A tryptophan on a β-strand, with a helical tyrosine and several leucines for company, gave this site on the bacterial ribosomal silencing factor RsfS its oily, aromatic character. The binder was an antibody Fv, numbered here sequentially along each chain. All structures and outcomes were computed, so each change in binding is a prediction rather than a measurement.

Target: MLSAARIAAEAALAKKAEDVVILDVRGLTSYADYFVLATGTSDRQVMAIADSIQEEMRKAGHRELGIEGYELGEWVLLDFGDVVAHVFDEETRRLYDIEGLWAEAPRISME

Starting Fv: VH: QVQLVQSGAEVKKPGASVKVSCKASGYTSILPLFHWVRQAPGQGLEYMGWINSNNGETNYAQKFQGRVTMTRDTSISTVYMEVRRLRSDDTAVYYCATLGPISHVWGQGTLVTVSS VL: DIVMTQSPSSLSASVGDRVTITCRASQNISIRLHWYQHEPGKAPKLLIYAASNLAGGVTSRFSGSGSGTDFTLTISTLQPEDFATYYCLQSQSQLRTFGGGTKVDIK

Backbone model:
Amino acid sequence: MLSAARIAAEAALAKKAEDVVILDVRGLTSYADYFVLATGTSDRQVMAIADSIQEEMRKAGHRELGIEGYELGEWVLLDFGDVVAHVFDEETRRLYDIEGLWAEAPRISME
Amino acid sequence: QVQLVQSGAEVKKPGASVKVSCKASGYTSILPLFHWVRQAPGQGLEYMGWINSNNGETNYAQKFQGRVTMTRDTSISTVYMEVRRLRSDDTAVYYCATLGPISHVWGQGTLVTVSS
Amino acid sequence: DIVMTQSPSSLSASVGDRVTITCRASQNISIRLHWYQHEPGKAPKLLIYAASNLAGGVTSRFSGSGSGTDFTLTISTLQPEDFATYYCLQSQSQLRTFGGGTKVDIK
């Protein structure tokens, strides 16, 4: 599933997402194996990043199990099972501090 | 099957404190902000504030500054809300909730009765 | 704090009536307005999120409209199970605020 997480991260970068991070949460939660975090600078960019992730993951054969929060463009959660993508606007990412909860999770390098 | 499960009803005397717990399971266990809301008998919903379960940051509505403390225990996916120096008008049902943007889930409520 | 002014505070209606409830924000909140149905002894139930989006499992008799400062919840054909108290909630600010509520009673 690391390859799926990299596909999601690359799809976010293709829409010029900022602060793209892959967190390895295996052994820290049973909810997922990897979180992919990305930031858009506007509600429209957040939606565009989410759209790109959905499309590229679908093309790669990774089934979407759910999407939440799309309409507001503040925080979009994309659930692919073992990979969960989080797309934030900047203010919401700082406020929610997802990385604070998962501070012990290894960050996976983008190549 | 996501839920917020709260501790049971409590009866307290004026001047005491009460601490209500809210355990997040499933999907709600990764949500950052948990809000507390109460409803006194015959009254509307009254917003109290929030805690960020990721880092422990809190923000209280002005009415509750100085009497309310919210804390968390991330090892058991639980947040707490404590009201000190209880008065009879603190009698209410207390709810924890996620109030957007991606989730609108409520706990079942905890009745706190303050009586002499 | 963003003040939410909800009206009316109460109303009496018959089954089959069209009911309209309004909420006004003290400042622009875009579409960050949500409607809840609440019966005492139960948790509040989300009806409408982001001004106009019907929550999952909610009957299409409920609809919401508005943006900015003025918002409306409409019940097109009131049913016996709709006699409850309704609240608007703003999520524009970190500190949420509720409207004062609208109690819908049987006439």

That tryptophan was Trp75. In the starting model, the heavy chain covered it along with the target's Leu77, Leu95 and Tyr96, while the light chain met the target's Glu71, Leu72 and Glu74. Each round was compared with the parent, the best design up to that point.

## Round 1

Light-chain A50V scored far below the parent. Ala50, in CDR-L2, had rested against the target's Leu72, whereas the valine variant could not be placed on the target with confidence. A larger hydrophobic group can improve packing if there is room, but this spot was probably too tight for a branched one.

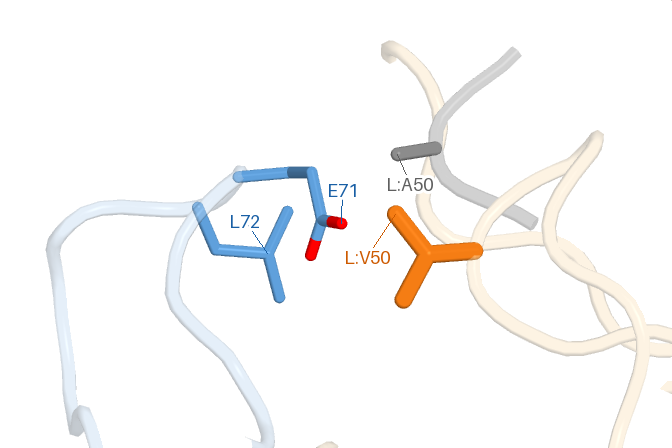
Light-chain A50V beside Glu71 and Leu72, with the old side chain in gray, the new one in orange and target residues in blue. Each close-up shows one of several predicted models, with close polar atoms joined by dashes; the description keeps to bonds found in a majority of the models.

## Round 2

Heavy-chain G100S scored above the parent and was carried forward. Gly100, in CDR-H3, had only grazed the target's Tyr96, but serine packed against it. Heavy-chain Ser29 also gained a backbone hydrogen bond to the target's Trp102. The small side chain may have filled a gap while steadying the loop.

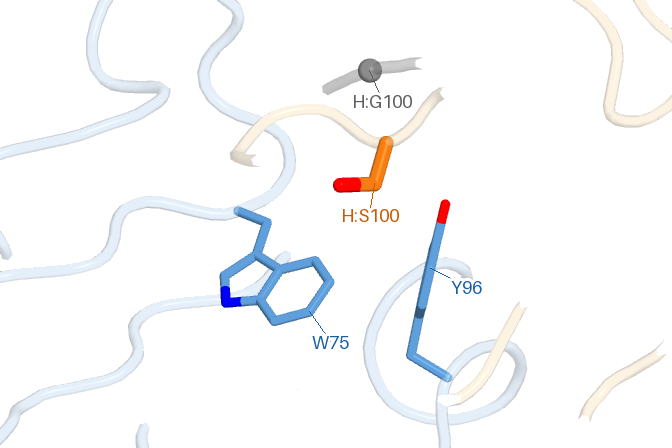
Heavy-chain G100S with the target's Trp75 and Tyr96.

## Round 3

Together, heavy-chain T28I and L33P were expected to hurt badly. In CDR-H1, Thr28 had hardly reached the target's Leu101, while Leu33 had lain against Leu95 and Tyr96. The variant had no reliable binding position. Losing leucine's hydrophobic reach was a plausible cause, although the two edits could not be separated.

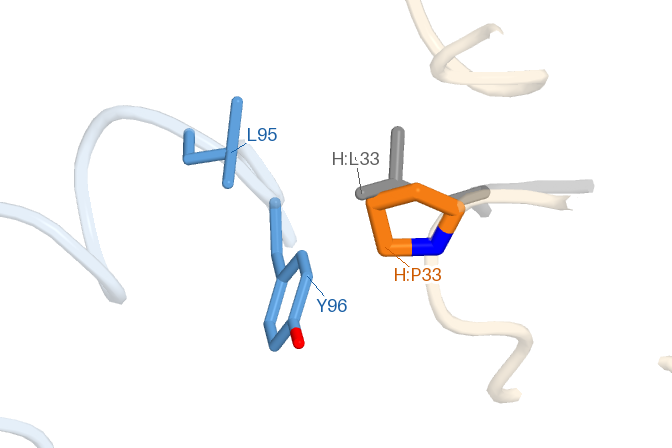
Heavy-chain L33P with the target's Leu95 and Tyr96.

## Round 4

With heavy-chain I30T, the design scored well below the parent. Ile30, in CDR-H1, had touched the target's His86, and threonine met Trp102 instead. Heavy-chain Ser29 lost its packing and hydrogen bond with Trp102, while heavy-chain Tyr27 and Leu31 picked up the target's Leu77 and Trp75, respectively. The loop seemed to have rearranged, which may have mattered more than the side chain itself.

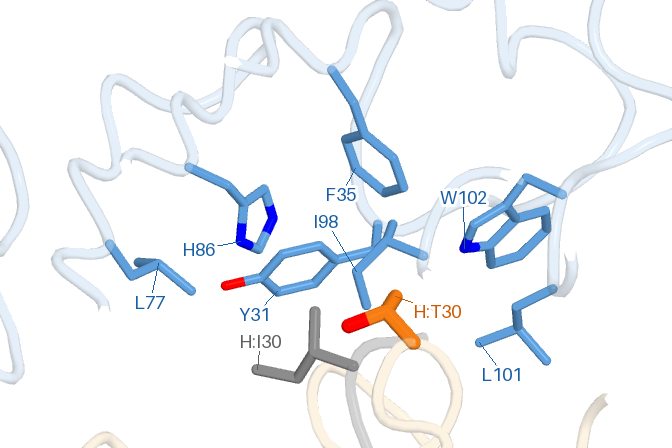
Heavy-chain I30T among target residues including Leu77, His86 and Trp102.

## Round 5

Heavy-chain G26D and I30F scored about level with the parent, which stayed in place. Asp26 hydrogen-bonded to the target's Tyr31, which glycine had only brushed, and Phe30 added Phe35 and Leu77 to the His86 contact. However, heavy-chain Ser29 lost its bond to Trp102, and heavy-chain Pro32 left the target's Ile98. Gains and losses may have cancelled.

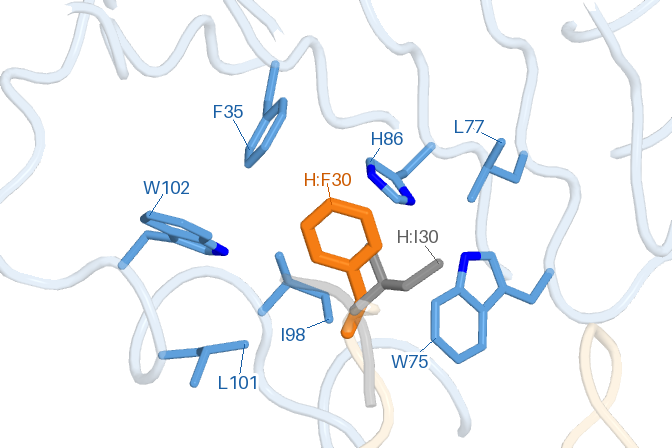
Heavy-chain I30F among target residues including Phe35, Leu77 and His86.

## Round 6

Heavy-chain L99H was expected to hurt severely. Leu99, in CDR-H3, had made only glancing contact with the target's Tyr96, yet histidine left the complex without a dependable model. So little contact did not explain the loss. Perhaps leucine supported the loop's shape in a way that a polar ring could not.

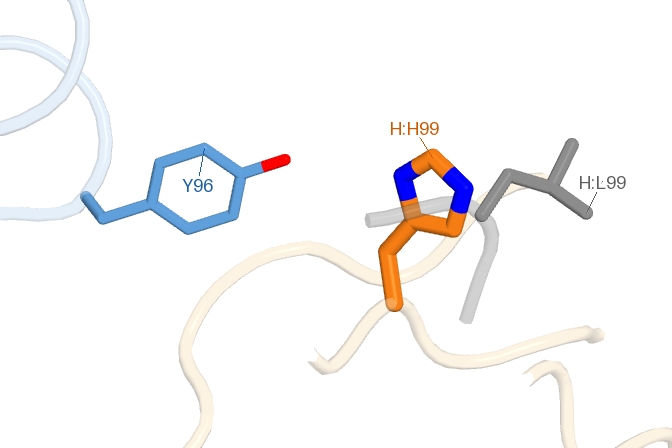
Heavy-chain L99H, laid onto the parent's pose, near the target's Tyr96.

## Round 7

Heavy-chain P32L and light-chain R32K were expected to help, and both entered the parent. In CDR-H1, leucine kept proline's contacts with the target's Tyr96 and Ile98 and also reached Leu101, although heavy-chain Ser29 lost its bond to Trp102. In CDR-L1, lysine preserved arginine's packing and salt bridge with the target's Glu74. Fuller coverage of the hydrophobic patch was an appealing explanation, but neither edit was tested alone.

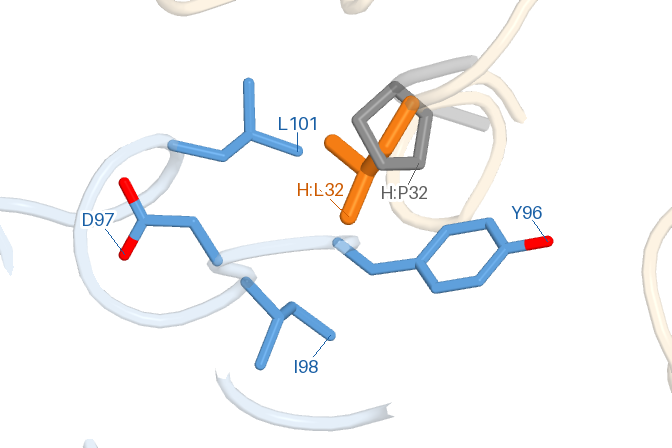
Heavy-chain P32L with the target's Tyr96, Asp97, Ile98 and Leu101.

## Round 8

The pair of heavy-chain Y27G and P101D scored far below the parent. Tyr27 had packed against the target's Tyr31 and made a backbone hydrogen bond to it, while glycine scarcely touched it. In CDR-H3, Pro101 had sat on the target's Trp75, but aspartate lay against Leu72 and Glu74, bringing two negative charges together. Lost packing, repulsion or both could have been responsible.

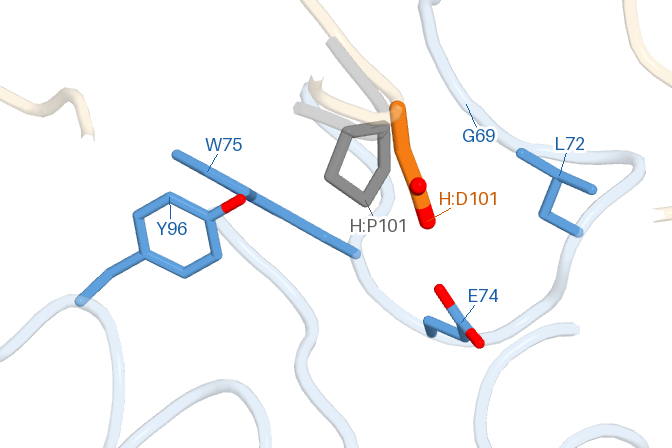
Heavy-chain P101D among target residues including Leu72, Glu74 and Trp75.

## Round 9

Heavy-chain N52H scored above the parent and was kept. Asn52, in CDR-H2, had hydrogen-bonded to the backbone of the target's Leu95. Histidine bonded to the backbone of Tyr96 instead and also packed against that residue. Its ring probably suited the spot by offering a polar nitrogen and a flat packing surface together.

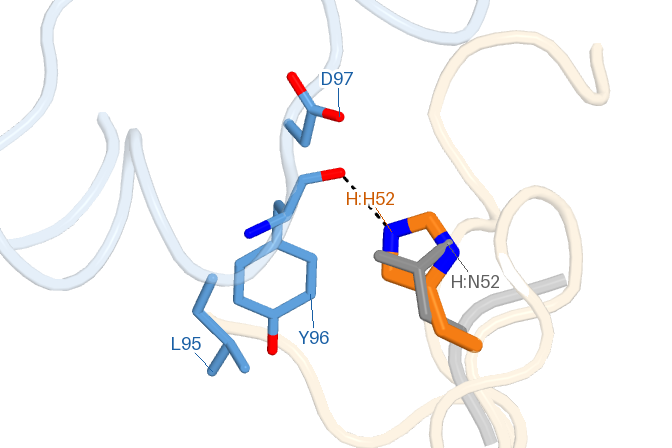
Heavy-chain N52H with the target's Leu95, Tyr96 and Asp97.

## Round 10

Heavy-chain L31V was expected neither to help nor to hurt, and was not retained. Neither side chain at this CDR-H1 position touched the target consistently. Neighboring Ile30 lost its contact with the target's Leu77, at no evident cost.

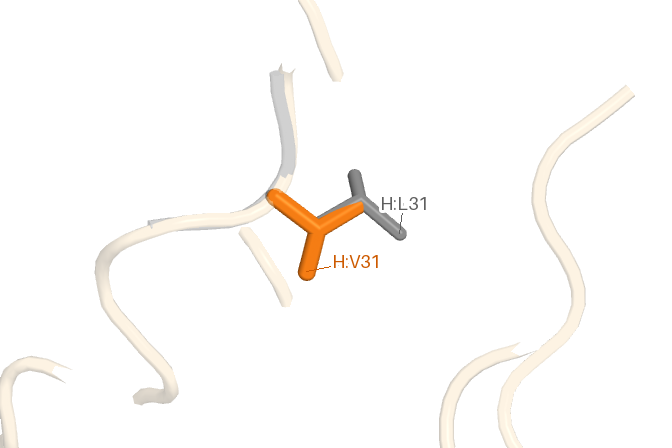
Heavy-chain L31V, with no target residue close enough to be drawn.

## Round 11

Combining heavy-chain Y27I and L33R gave a design that scored far below the parent. Tyr27 had packed against the target's Tyr31, and Leu33 against Leu95 and Tyr96, but the variant yielded no trustworthy complex. Charged arginine seemed ill suited to that hydrophobic surface. As in round 3, though, a second edit prevented blaming the loss of Leu33 alone.

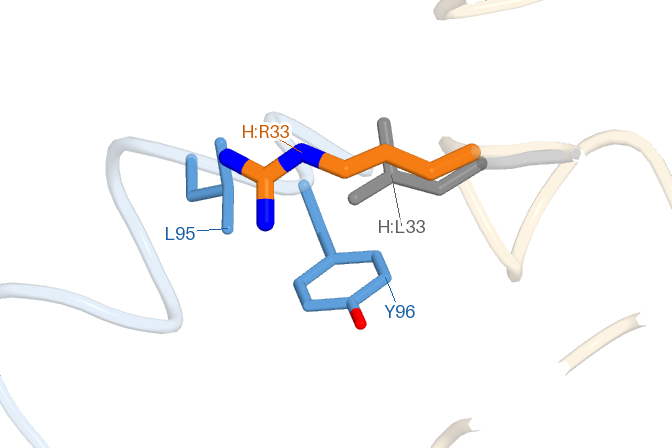
Heavy-chain L33R, laid onto the parent's pose, with the target's Leu95 and Tyr96.

## Round 12

Heavy-chain S100K was expected to hurt considerably. Serine had nestled against the target's Tyr96, whereas lysine lay against Trp75 instead. Taken with round 2, this suggested a space that rewarded a small side chain but could not comfortably hold a long, charged one.

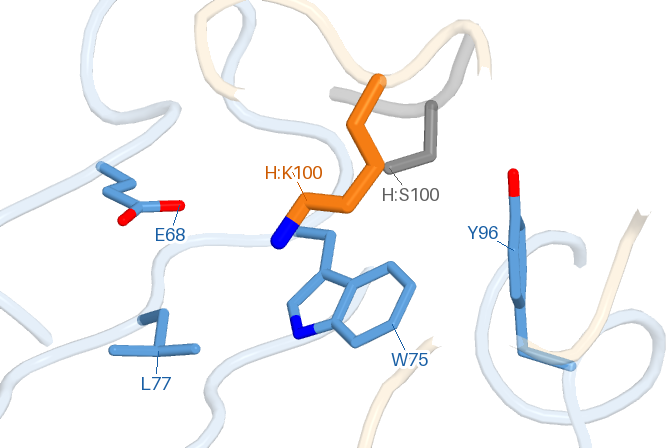
Heavy-chain S100K with the target's Glu68, Trp75, Leu77 and Tyr96.

## Round 13

Heavy-chain I30T, tried on the updated parent, scored about the same and was not adopted. Ile30 had by now settled against the target's Trp75 and Leu77, and threonine kept only Trp75. Heavy-chain Asn54 gained a hydrogen bond to the backbone of the target's Gly100, while heavy-chain Leu32 lost Ile98. The contrast with round 4 suggested that this edit's cost depended on its surroundings, which now included Leu32.

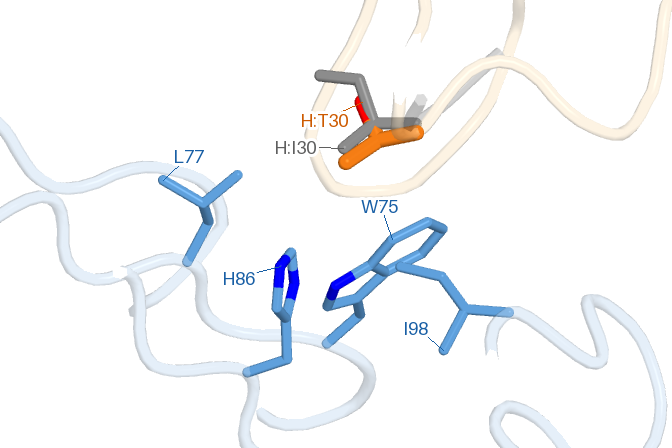
Heavy-chain I30T with the target's Trp75, Leu77, His86 and Ile98.

## Round 14

Heavy-chain I102D scored a long way below the parent. Ile102, in CDR-H3, had covered the target's Glu68, Trp75 and Leu77. Aspartate kept only a faint contact with Leu77, and heavy-chain Ser100 came away from Tyr96. A short, charged group was probably a poor substitute on this largely hydrophobic strand surface.

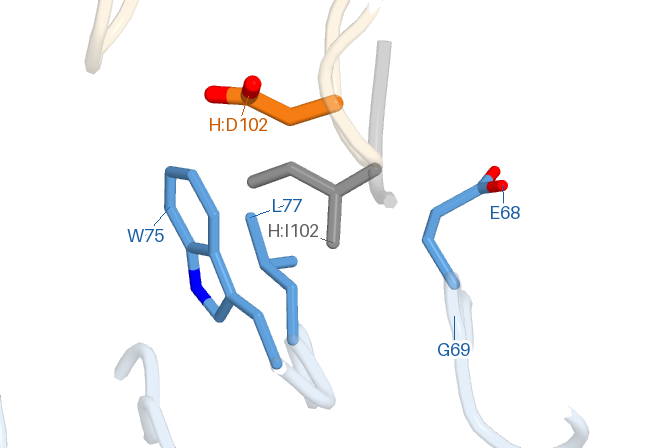
Heavy-chain I102D with the target's Glu68, Gly69, Trp75 and Leu77.

## Round 15

Light-chain N53S and S93N together scored on a par with the parent, and neither was kept. Position 53, in CDR-L2, touched the target's Glu71 with either side chain. Position 93, in CDR-L3, had no lasting contact before or after. Both were mild exchanges of small polar residues.

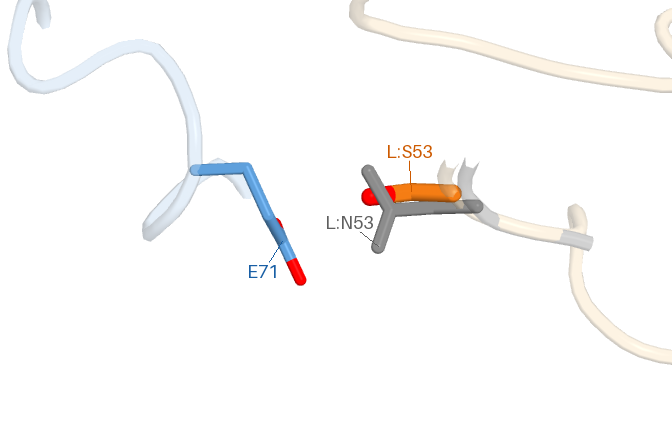
Light-chain N53S beside the target's Glu71.

## Round 16

On its own, light-chain S93N was expected to make little difference, so the parent stood. Asparagine, like serine, formed no persistent contact. Light-chain Lys32 lost its packing against the target's Glu74 without an apparent penalty.

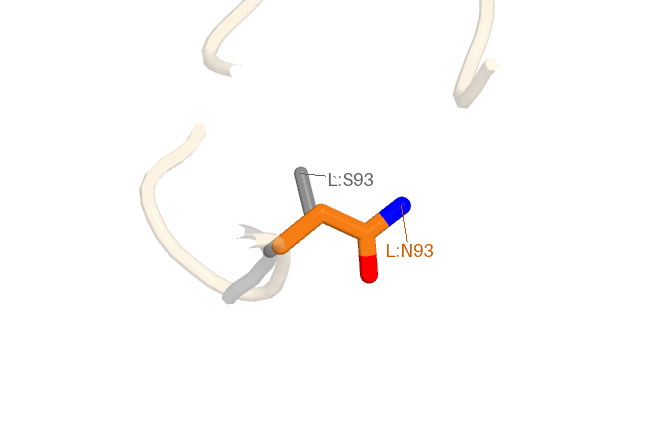
Light-chain S93N, with no target residue close enough to be drawn.

## Round 17

Heavy-chain I30A scored much like the parent and did not replace it. Alanine gave up isoleucine's contacts with the target's Trp75 and Leu77 and made no steady ones of its own. That packing was apparently dispensable here, perhaps because heavy-chain Ile102 covered the same residues.

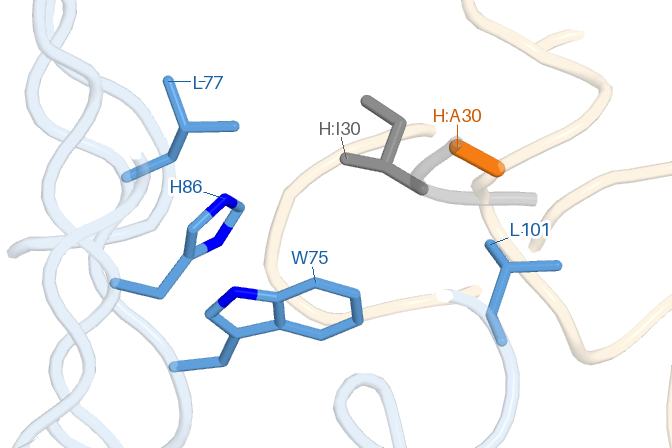
Heavy-chain I30A with the target's Trp75, Leu77, His86 and Leu101.

## Round 18

Light-chain N53S alone left the prediction essentially unchanged and was not kept. Serine lay against the target's Glu71 just as asparagine had, suggesting that either small polar side chain sufficed.

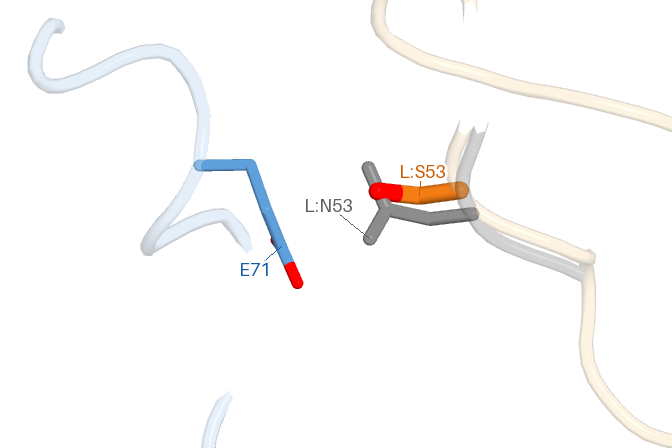
Light-chain N53S beside the target's Glu71.

## The resulting design

The best design was the parent from round 9, carrying heavy-chain P32L, N52H and G100S and light-chain R32K. It scored far above the starting Fv, and its interface was modelled with confidence.

Final Fv: VH: QVQLVQSGAEVKKPGASVKVSCKASGYTSILLLFHWVRQAPGQGLEYMGWIHSNNGETNYAQKFQGRVTMTRDTSISTVYMEVRRLRSDDTAVYYCATLSPISHVWGQGTLVTVSS VL: DIVMTQSPSSLSASVGDRVTITCRASQNISIKLHWYQHEPGKAPKLLIYAASNLAGGVTSRFSGSGSGTDFTLTISTLQPEDFATYYCLQSQSQLRTFGGGTKVDIK

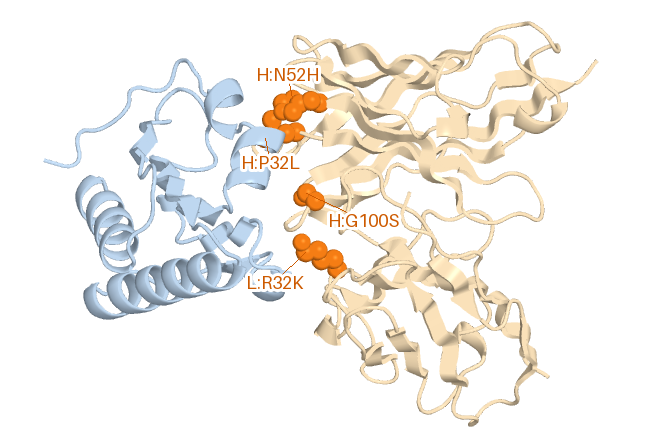
The whole final complex, with the target in pale blue, the binder in pale orange and the side chains that differ from the start as orange spheres.

## What the predictions favored

The predictions favored close coverage of two hydrophobic patches. Around the target's Leu95, Tyr96, Ile98 and Leu101, that meant a small serine at heavy-chain 100 and a hydrogen-bonding histidine at heavy-chain 52, each supported by a single edit. Leucines at heavy-chain 32 and 33 also fitted, though the evidence came only from paired edits. At the target's Trp75 and Leu77, heavy-chain Ile102 appeared essential to the predicted fit, with nonpolar Pro101 beside it.

On the light chain, the models favored a small alanine at 50 against the target's Leu72, and retained a positive charge at 32 opposite Glu74. Heavy-chain 30 and 31 and light-chain 53 and 93 tolerated the edits tried on the final parent, without gain.

The edits to avoid were extra bulk at light-chain 50, a long charged residue at heavy-chain 100, an acid at heavy-chain 102, and histidine in place of heavy-chain Leu99. Less certainly, the predictions also argued against an acid at heavy-chain 101 and against replacing heavy-chain Tyr27 or Leu33.